Student: The target is a HIT domain-containing protein from unclassified Candidatus Latescibacteria, possibly just one domain of it.
Its sequence: MKRIYAPWRYEYLISAKKEDECLFCELAKGGDVRSKWILHRGKLWYVVLNIYPYTSGHIMVVCNRHIESFSELTPEENTEFMGLMSRSEKAIKKAYRPHGINVGANLGRSAGAGIVGHLHIHLVPRWHGDTNYMTAIGETRVVSEDLEESYEKLKSSF
The starting 63-residue minibinder: GDEFELNMFFRIDRKDLDSFLRLMKSLAKALGYKDYKVTVEPDDDDDDDDSVSVFITLFPPDN

Predicted structure:
């Protein structure tokens, strides 16, 4: 694998075959207890903590609409997305001062056959050596920061 | 020196590649990056040859 680790491969647990069973749709509506980890609600997108973070500060930018790919975005959705990605990068840099950020998603057919994916983009803070450490201990999620600490660090930057 | 790195990795449908790359160029500009490198590779999965992997490394501008 190239040097970019793709933690979104573990999202099969949150995928749903129908929109009415989609966690991201429920979070968009505010009807789930996990909505307390939402850092920002925009007009067309929201930003939320990943509750199974690869590294401290792992967040997701999620489209409110249940669509599967960037090609389905309206111009207004594109414009807001660009702004939120910029705000998210700045928030992570301020709160964590990482060596880098990995950004990505599996989209379209890459989300899995017969599964209705919901467009979301991961931002994962990275530090030199963090990949080797996580690999050596078999994905135990050695993240010392709890979700409340992450929320407090990031919320004020949105 | 040690510079901040923003790395992107997306797996997308091949038919969307051109529009995706245009969107990512717009994103790079919106984030304030002037220089970037794009690598596009077919997926290694023989059962899914309609997908591509897109790697983008964004380099911060000189200060």
């Amino acid at each position: 694998m190239k040097r970019i680790y793709a933690p979104w491969r573990y999202e099969y647990l949150i995928s749903a075959k129908k929109e009415d069973e989609c966690l991201f749709c429920e979070l968009a509506k505010g009807g789930d207890v996990r909505s307390k980890w939402i850092l920002h609600r925009g007009k067309l997108w929201y930003v939320v903590l990943n509750i199974y973070p690869y590294t401290s500060g792992h967040i997701m930018v999620v489209c409110n609409r249940h669509i599967e790919s960037f090609s389905e975005l309206t111009p207004e959705e594109n414009t807001e997305f660009m702004g939120l990605m910029s705000r998210s990068e700045k928030a992570i840099k301020k709160a964590y001062r990482p060596h880098g950020i990995n950004v990505g998603a599996n989209l379209g057919r890459s989300a899995g056959a017969g599964i209705v994916g919901h467009l979301h983009i991961h931002l994962v803070p990275r530090w030199h050596g963090d990949t080797n450490y996580m690999t050596a201990i078999g994905e135990t999620r050695v993240v010392s920061e709890d979700l409340e600490e992450s929320y407090e660090k990031l919320k004020s930057s949105f | 020196g040690d510079e901040f790195e923003l790395n992107m990795f997306f797996r997308i449908d091949r038919k969307d590649l051109d529009s995706f790359l245009r969107l990512m160029k717009s994103l790079a500009k919106a984030l304030g990056y002037k220089d970037y490198k794009v690598t596009v590779e077919p997926d290694d999965d023989d059962d899914d040859d309609d997908s591509v992997s897109v790697f983008i490394t964004l380099f911060p501008p000189d200060n």
Where is the site?

Tutor: The binder's first strand pairs with the target strand running from His99 to Leu107, while its helix lies against the target's Phe70, Met82 and Met85. Structures and binding effects here are all computed, not measured. Mutations are always in the binder, and residues numbered above 63 are always the target's. Each round builds on the best design so far, the reference.

Student: Round one is E5Q/M8L/L23V/L27I. Glu5 makes backbone hydrogen bonds with His99 and Ile101, Met8 touches Val103, Leu23 meets Phe70 and Met82, and Leu27 meets Met82 and Met85. What happens?

Tutor: A large predicted loss, with no reliable placement of the binder. Valine and isoleucine branch near the backbone and may suit the helix less well, but no single mutation can be blamed.

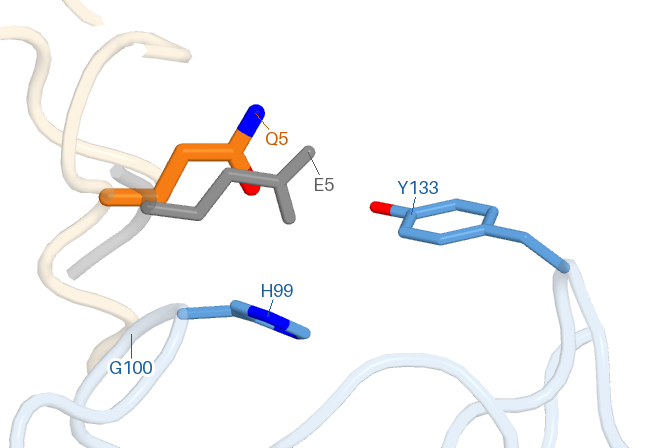
E5Q beside target His99, Gly100 and Tyr133, with the old side chain gray, the new one orange and target residues blue. In every panel, a dashed line is a polar contact in that particular model; the discussion ignores those that don't recur across predictions.

Student: What about E5N/F10Y? Glu5 pairs through its backbone, and Phe10 rests against Phe70, Val103, Gly104 and Ala105.

Tutor: The modelled interaction gets much weaker, and the pose is uncertain. Tyrosine's hydroxyl may be costly to bury in that nonpolar patch.

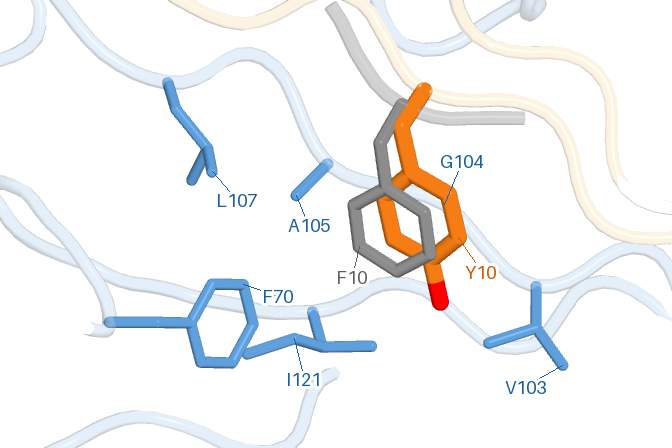
F10Y with target Phe70, Val103, Gly104 and Ala105.

Student: And D13N/F20Y/A30L? Asp13 hydrogen-bonds to the Arg109 backbone, Phe20 touches Phe70, and Ala30 touches Met82.

Tutor: The modelled interface deteriorates sharply. Tyr20 keeps Phe70 and Leu30 adds Ser86, but Asn13 lets go of the target. Aspartate's charge may matter for holding that end of the strand.

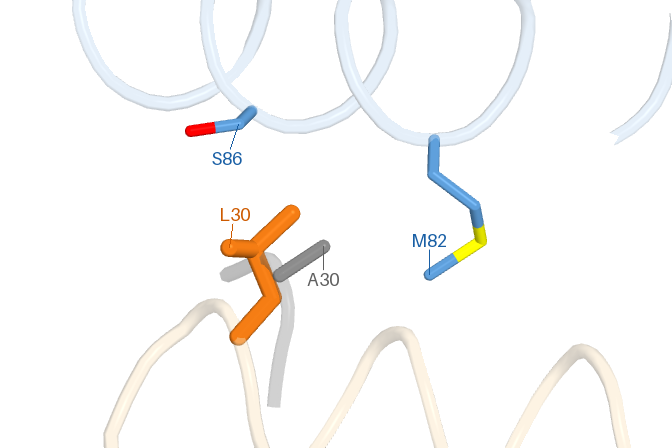
A30L with target Met82 and Ser86.

Student: Next is F4Y/M8R/F9R/F10L. Phe4 lies against Lys93 and His99 through Ile101, and Met8 against Val103. Phe9 pairs with the strand and touches the target's Ala6 and Trp8, while Phe10 fills its nonpolar patch.

Tutor: That is a predicted loss. The binder sits differently, and none of the new residues keeps a lasting contact. Arginines probably make poor substitutes on this hydrophobic strand.

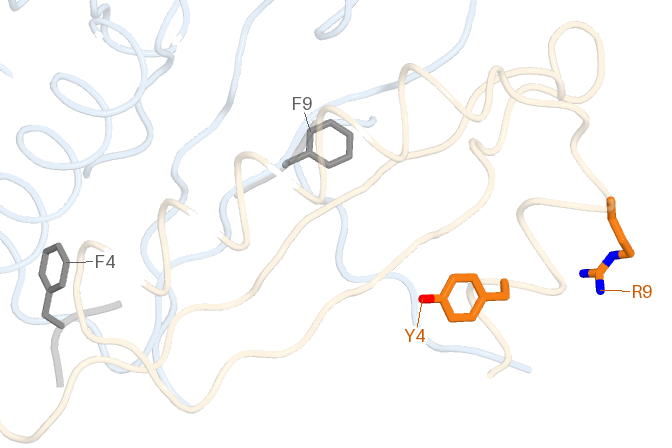
F4Y and F9R, with the old binder overlaid on the new pose and no target residue near enough to draw.

Student: How does E3L/K37R fare? Glu3 only grazes His99, and Lys37 has no regular partner.

Tutor: The modelled interaction gets far weaker. Leu3 brushes Glu89 and Lys93, Arg37 stays free, and the binder's Asp50 loses its salt bridge to Arg109. These shifts don't readily explain so large a drop.

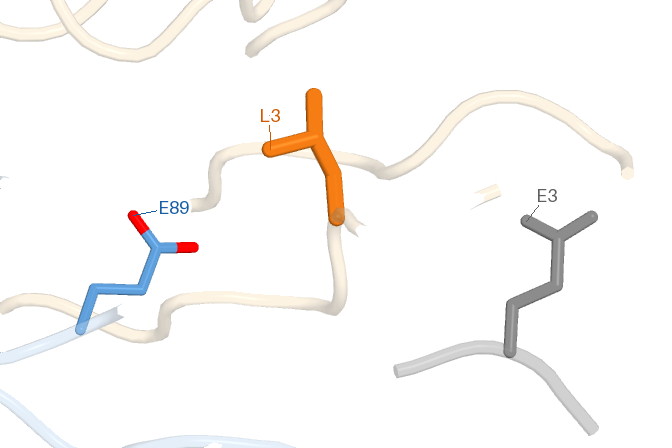
E3L near target Glu89, with the old binder overlaid on the new pose.

Student: Then E3N/F4Y/F20M/D43K? Glu3 skims His99, Phe4 sits by Lys93 and Ile101, Phe20 meets Phe70, and Asp43 is free.

Tutor: The prediction hardly moves. Tyr4 hydrogen-bonds to Glu89 and Met20 still reaches Phe70, while the binder's Leu6 trades Glu89 and Val103 for Ile101. Gains and losses may cancel.

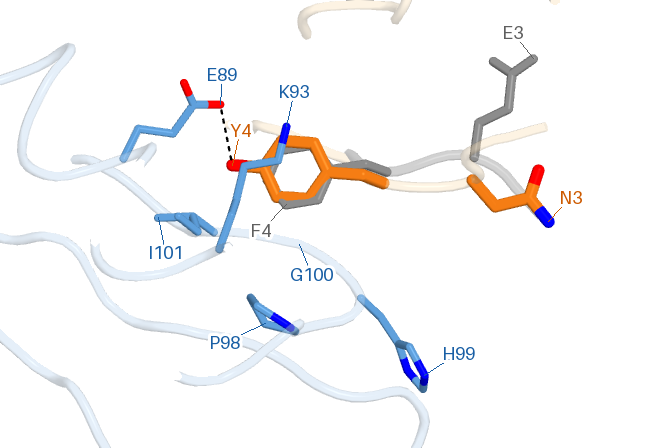
F4Y and E3N with target Glu89, Lys93, His99 and Ile101.

Student: What of F4W/F20D/E41M/D48R? The phenylalanines have those same partners, Glu41 has none, and Asp48 grazes Arg109.

Tutor: The modelled interface holds about level. Trp4 spreads onto Glu89 and Pro98, and even Asp20 touches Phe70. Extra bulk at position 4 brings no evident benefit in this combination.

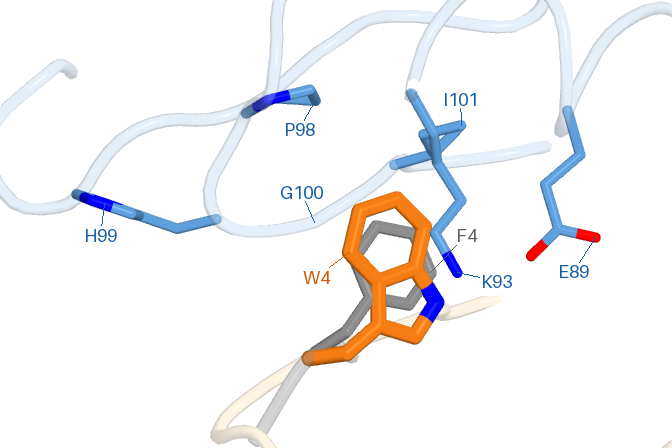
F4W with target Glu89, Lys93 and Pro98 through Ile101.

Student: And L6P/F10M? Leu6 touches Glu89 and Val103, and Phe10 lies between Phe70 and the target strand.

Tutor: The predicted loss is large, and no dependable pose emerges. Proline lacks a backbone NH and may distort the pairing strand, while methionine gives up the flat ring.

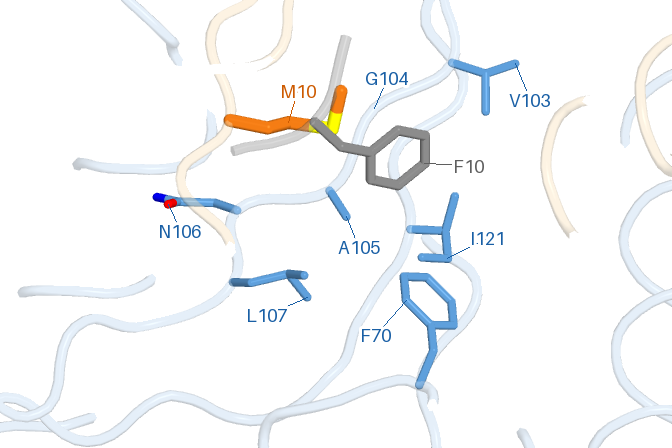
F10M with target Phe70, Val103 through Leu107, and Ile121.

Student: Round nine is F4V/S26Q. Phe4 covers Lys93 and His99 through Ile101, and Ser26 only just reaches Met82.

Tutor: The modelled interaction gets stronger, making this the reference. Val4 keeps Lys93, Gly100 and Ile101, and Gln26 settles against Met82. A compact side chain seems sufficient at 4, and glutamine's length may help, though their effects can't be separated.

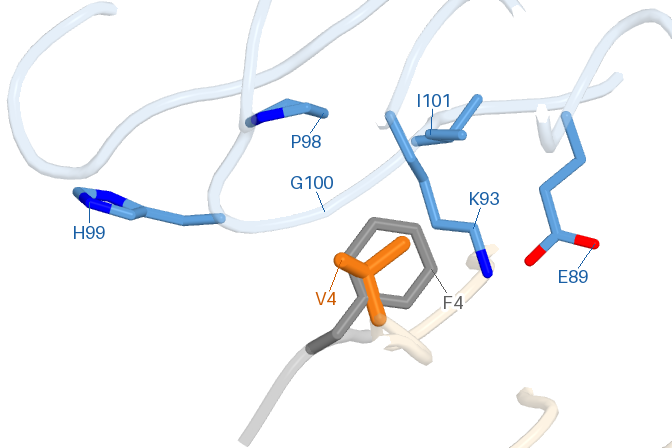
F4V with target Lys93, Gly100 and Ile101.

Student: What follows from E3I/E5D/F10E/D50E? Glu3 brushes Lys93, Glu5 pairs with Ile101, Phe10 meets Phe70, Gly104 and Ala105, and Asp50 is now unengaged.

Tutor: A large predicted loss, leaving the binder's position unresolved. Burying a charge in place of Phe10 is a likely cause.

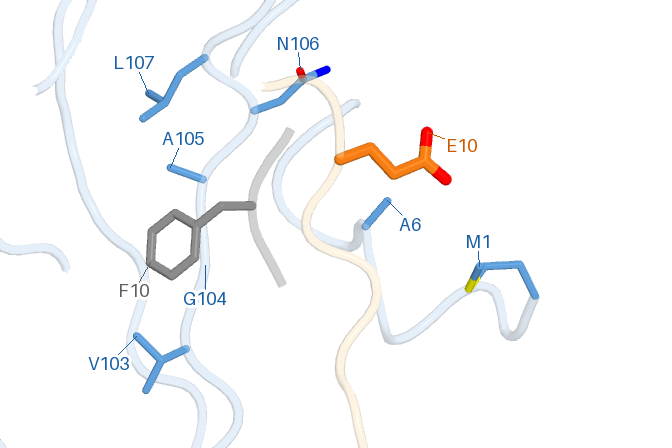
F10E with target Val103 through Leu107, the variant overlaid on the earlier design's pose.

Student: And I12Y/L27F/F55L? Ile12 touches Leu107, Leu27 nestles among Phe81, Met82 and Met85, and Phe55 has no stable partner.

Tutor: The modelled interface deteriorates greatly, with no trustworthy pose. The new rings may crowd spaces that fit aliphatic side chains.

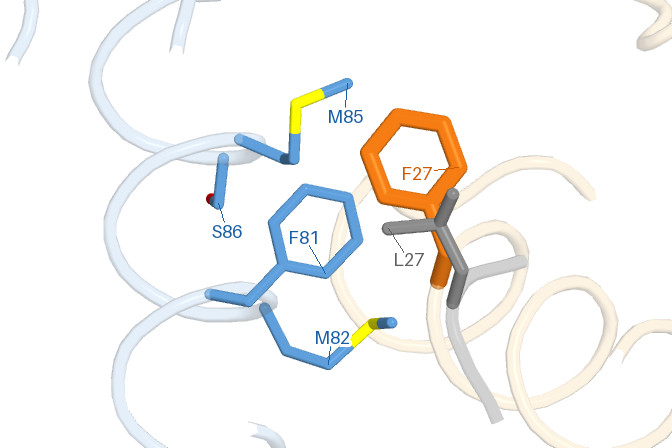
L27F with target Phe81, Met82, Met85 and Ser86.

Student: How about V4P/L6F/L27K? Val4 contacts Lys93, Gly100 and Ile101, Leu6 contacts Glu89 and Ile101, and Leu27 occupies its hydrophobic hollow.

Tutor: The modelled interaction gets much weaker, and the binder can't be placed reliably. Lysine would put a charge among methionines, though the proline or the bulkier ring could also be responsible.

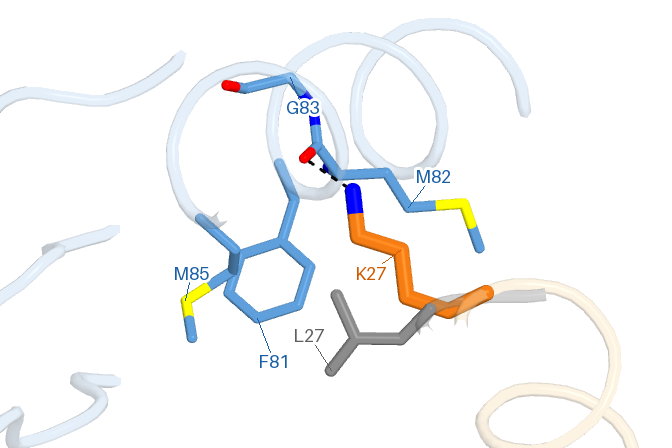
L27K with target Phe81, Met82 and Met85.

Student: Next, R11K/D16N/L27N. Arg11 touches Asn106 and makes backbone bonds with Ala105, Leu107 and Gly108. Asp16 hydrogen-bonds to Ser71, and Leu27 is as before.

Tutor: The result is a large predicted loss and an uncertain pose. Lysine could make the same backbone bonds, so polar asparagine in Leu27's hollow seems the likelier cause.

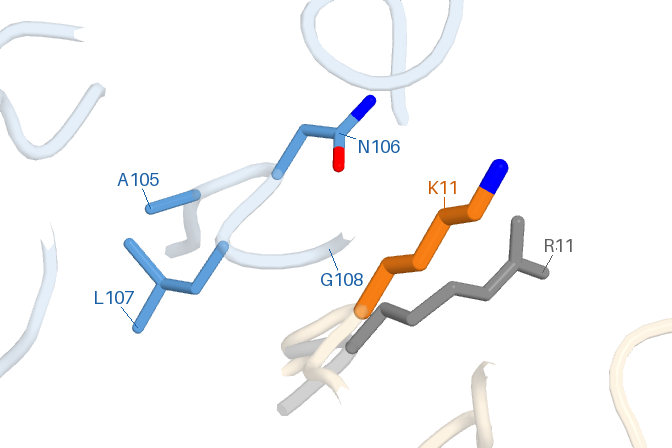
R11K with target Ala105 through Gly108.

Student: What about L6I/S19T/D50E? Leu6 touches Glu89 and Ile101, while Ser19 and Asp50 hold nothing consistently.

Tutor: The modelled interface improves, and this becomes the reference. Ile6 meets Val103, Thr19 meets Ser71, and Glu50 forms a salt bridge with Arg109. The binder's Phe10 also gains Val103 and Ile121. Isoleucine suits strands and glutamate reaches farther than aspartate, so both may contribute.

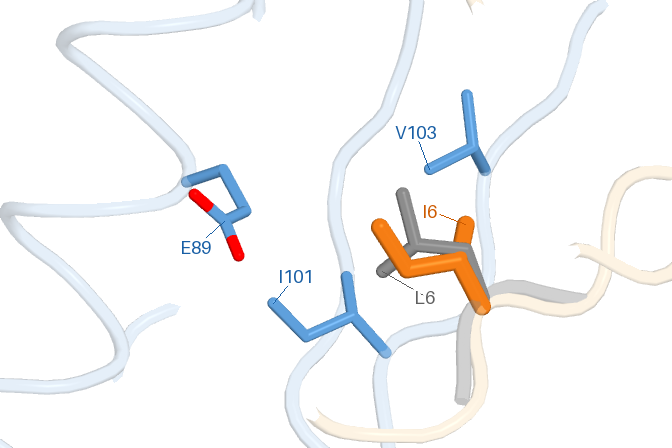
L6I with target Glu89, Ile101 and Val103.

Student: And G1S/I12V/L23T/D47P? Gly1 and Asp47 are free, Ile12 touches Leu107, and Leu23 touches Phe70 and Met82.

Tutor: That gives a predicted gain and a new reference. Ser1 and Pro47 stay free, Val12 only skims Leu107, and Thr23 keeps just Phe70. Elsewhere in the binder, Phe20 gains Leu107, Ala30 regains Met82, and Phe10 leaves Phe70. Smaller side chains may let the helix resettle, though valine at 23 was part of round one's loss.

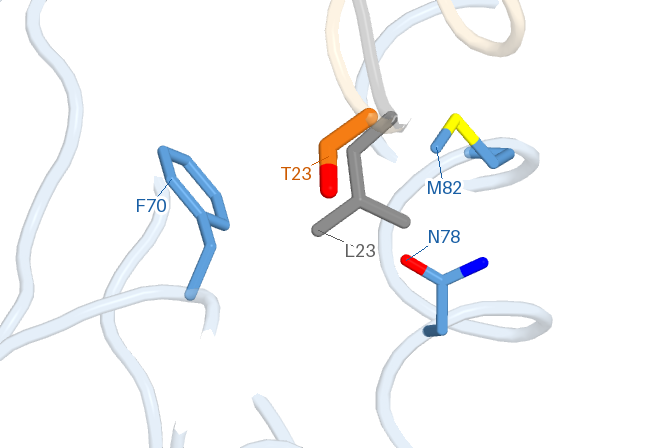
L23T with target Phe70, Asn78 and Met82.

Student: Then E5K/F20D/L27I/D44M? Glu5 pairs with Ile101, Phe20 touches Phe70 and Leu107, Leu27 touches Met82 and Met85, and Asp44 grazes the target's Arg3.

Tutor: The modelled interaction gets weaker. Asp20 adds a hydrogen bond to the Ser71 backbone, but Ile27 swaps Met85 for Phe70 and Phe81, and the binder's Ile6 and Phe10 lose Val103. The new bond may not repay that loosened packing.

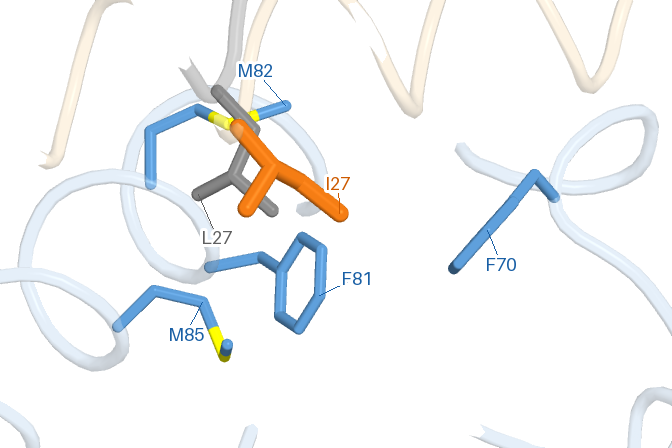
L27I with target Phe70, Phe81, Met82 and Met85.

Student: What does N7H/F55I do? Asn7 makes backbone bonds with Ile101 and Val103, and Phe55 now touches the target's Arg3 and Tyr5.

Tutor: There is essentially no predicted change. His7 keeps the bonds, which need no particular side chain. Ile55 loses its contacts, suggesting they matter little.

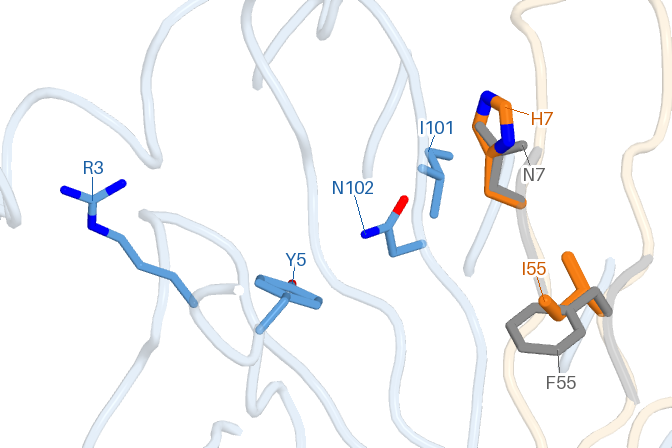
N7H and F55I with target Arg3, Tyr5, Ile101 and Asn102.

Student: And E5F/F20L/Y33V? Glu5 pairs with Ile101, Phe20 spans Phe70 and Leu107, and Tyr33 hydrogen-bonds to Glu89.

Tutor: The modelled interface deteriorates. Phe5 still pairs, but Leu20 misses Leu107, Val33 loses Glu89, and the binder's Ile6 and Phe10 leave Val103. The smaller replacements probably can't reach as far.

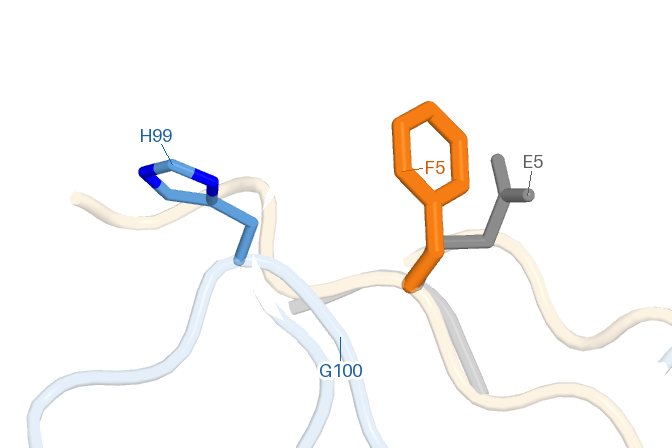
E5F with target His99 and Gly100.

Student: What about E5P/T23F? Glu5 bonds to the Ile101 backbone, and Thr23 touches Phe70.

Tutor: It comes out as a predicted loss. Pro5 keeps the bond, and Phe23 adds Leu73, Asn78, Phe81 and Met82. Yet the binder's Phe10 loses Val103 and Ile121, and Asp16 loses Ser71. The ring may wedge the binder away from those partners.

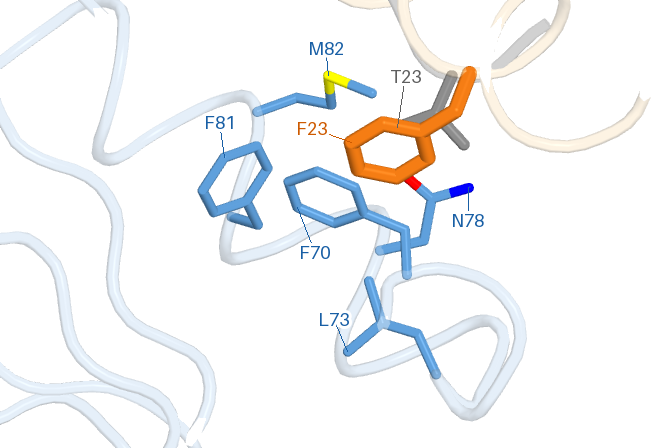
T23F with target Phe70, Leu73, Asn78, Phe81 and Met82.

Student: Which design is best overall, then?

Tutor: The one from round fifteen, carrying G1S/F4V/L6I/I12V/S19T/L23T/S26Q/D47P/D50E. Its modelled interaction is far stronger than the start's, and its interface is predicted with confidence.
Its sequence: SDEVEINMFFRVDRKDLDTFLRTMKQLAKALGYKDYKVTVEPDDDDPDDESVSVFITLFPPDN

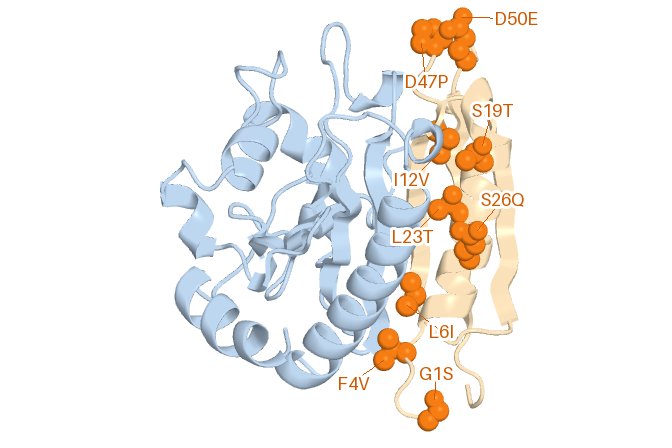
The final complex, with the target pale blue, the binder pale orange and side chains that differ from the start as orange spheres.

Student: What does this target want from a binder?

Tutor: The predictions favor a strand whose positions 5, 7, 9 and 11 pair through the backbone with the target's Ile101 through Leu107. They favor valine at 4, isoleucine at 6 near Val103, and phenylalanine at 10 against Val103 and Ile121. On the helix, they favor leucine at 27 against Met82 and Met85, phenylalanine at 20 and a small threonine at 23 beside Phe70, and glutamine at 26 by Asn78 and Met82. Around the edge, the binder's Asp13 and acidic loop, including Glu50, hold Arg109, while Asp16 bonds to Ser71 and Tyr33 to Glu89.

Avoid charges in the hydrophobic patches, proline in or just before the pairing strand, and bulk added merely to touch more. Every replacement of Phe10, Leu27 or Glu5 comes with a predicted loss, although Glu5's contacts don't explain why. Since the mutations always come in groups, these preferences remain inferences.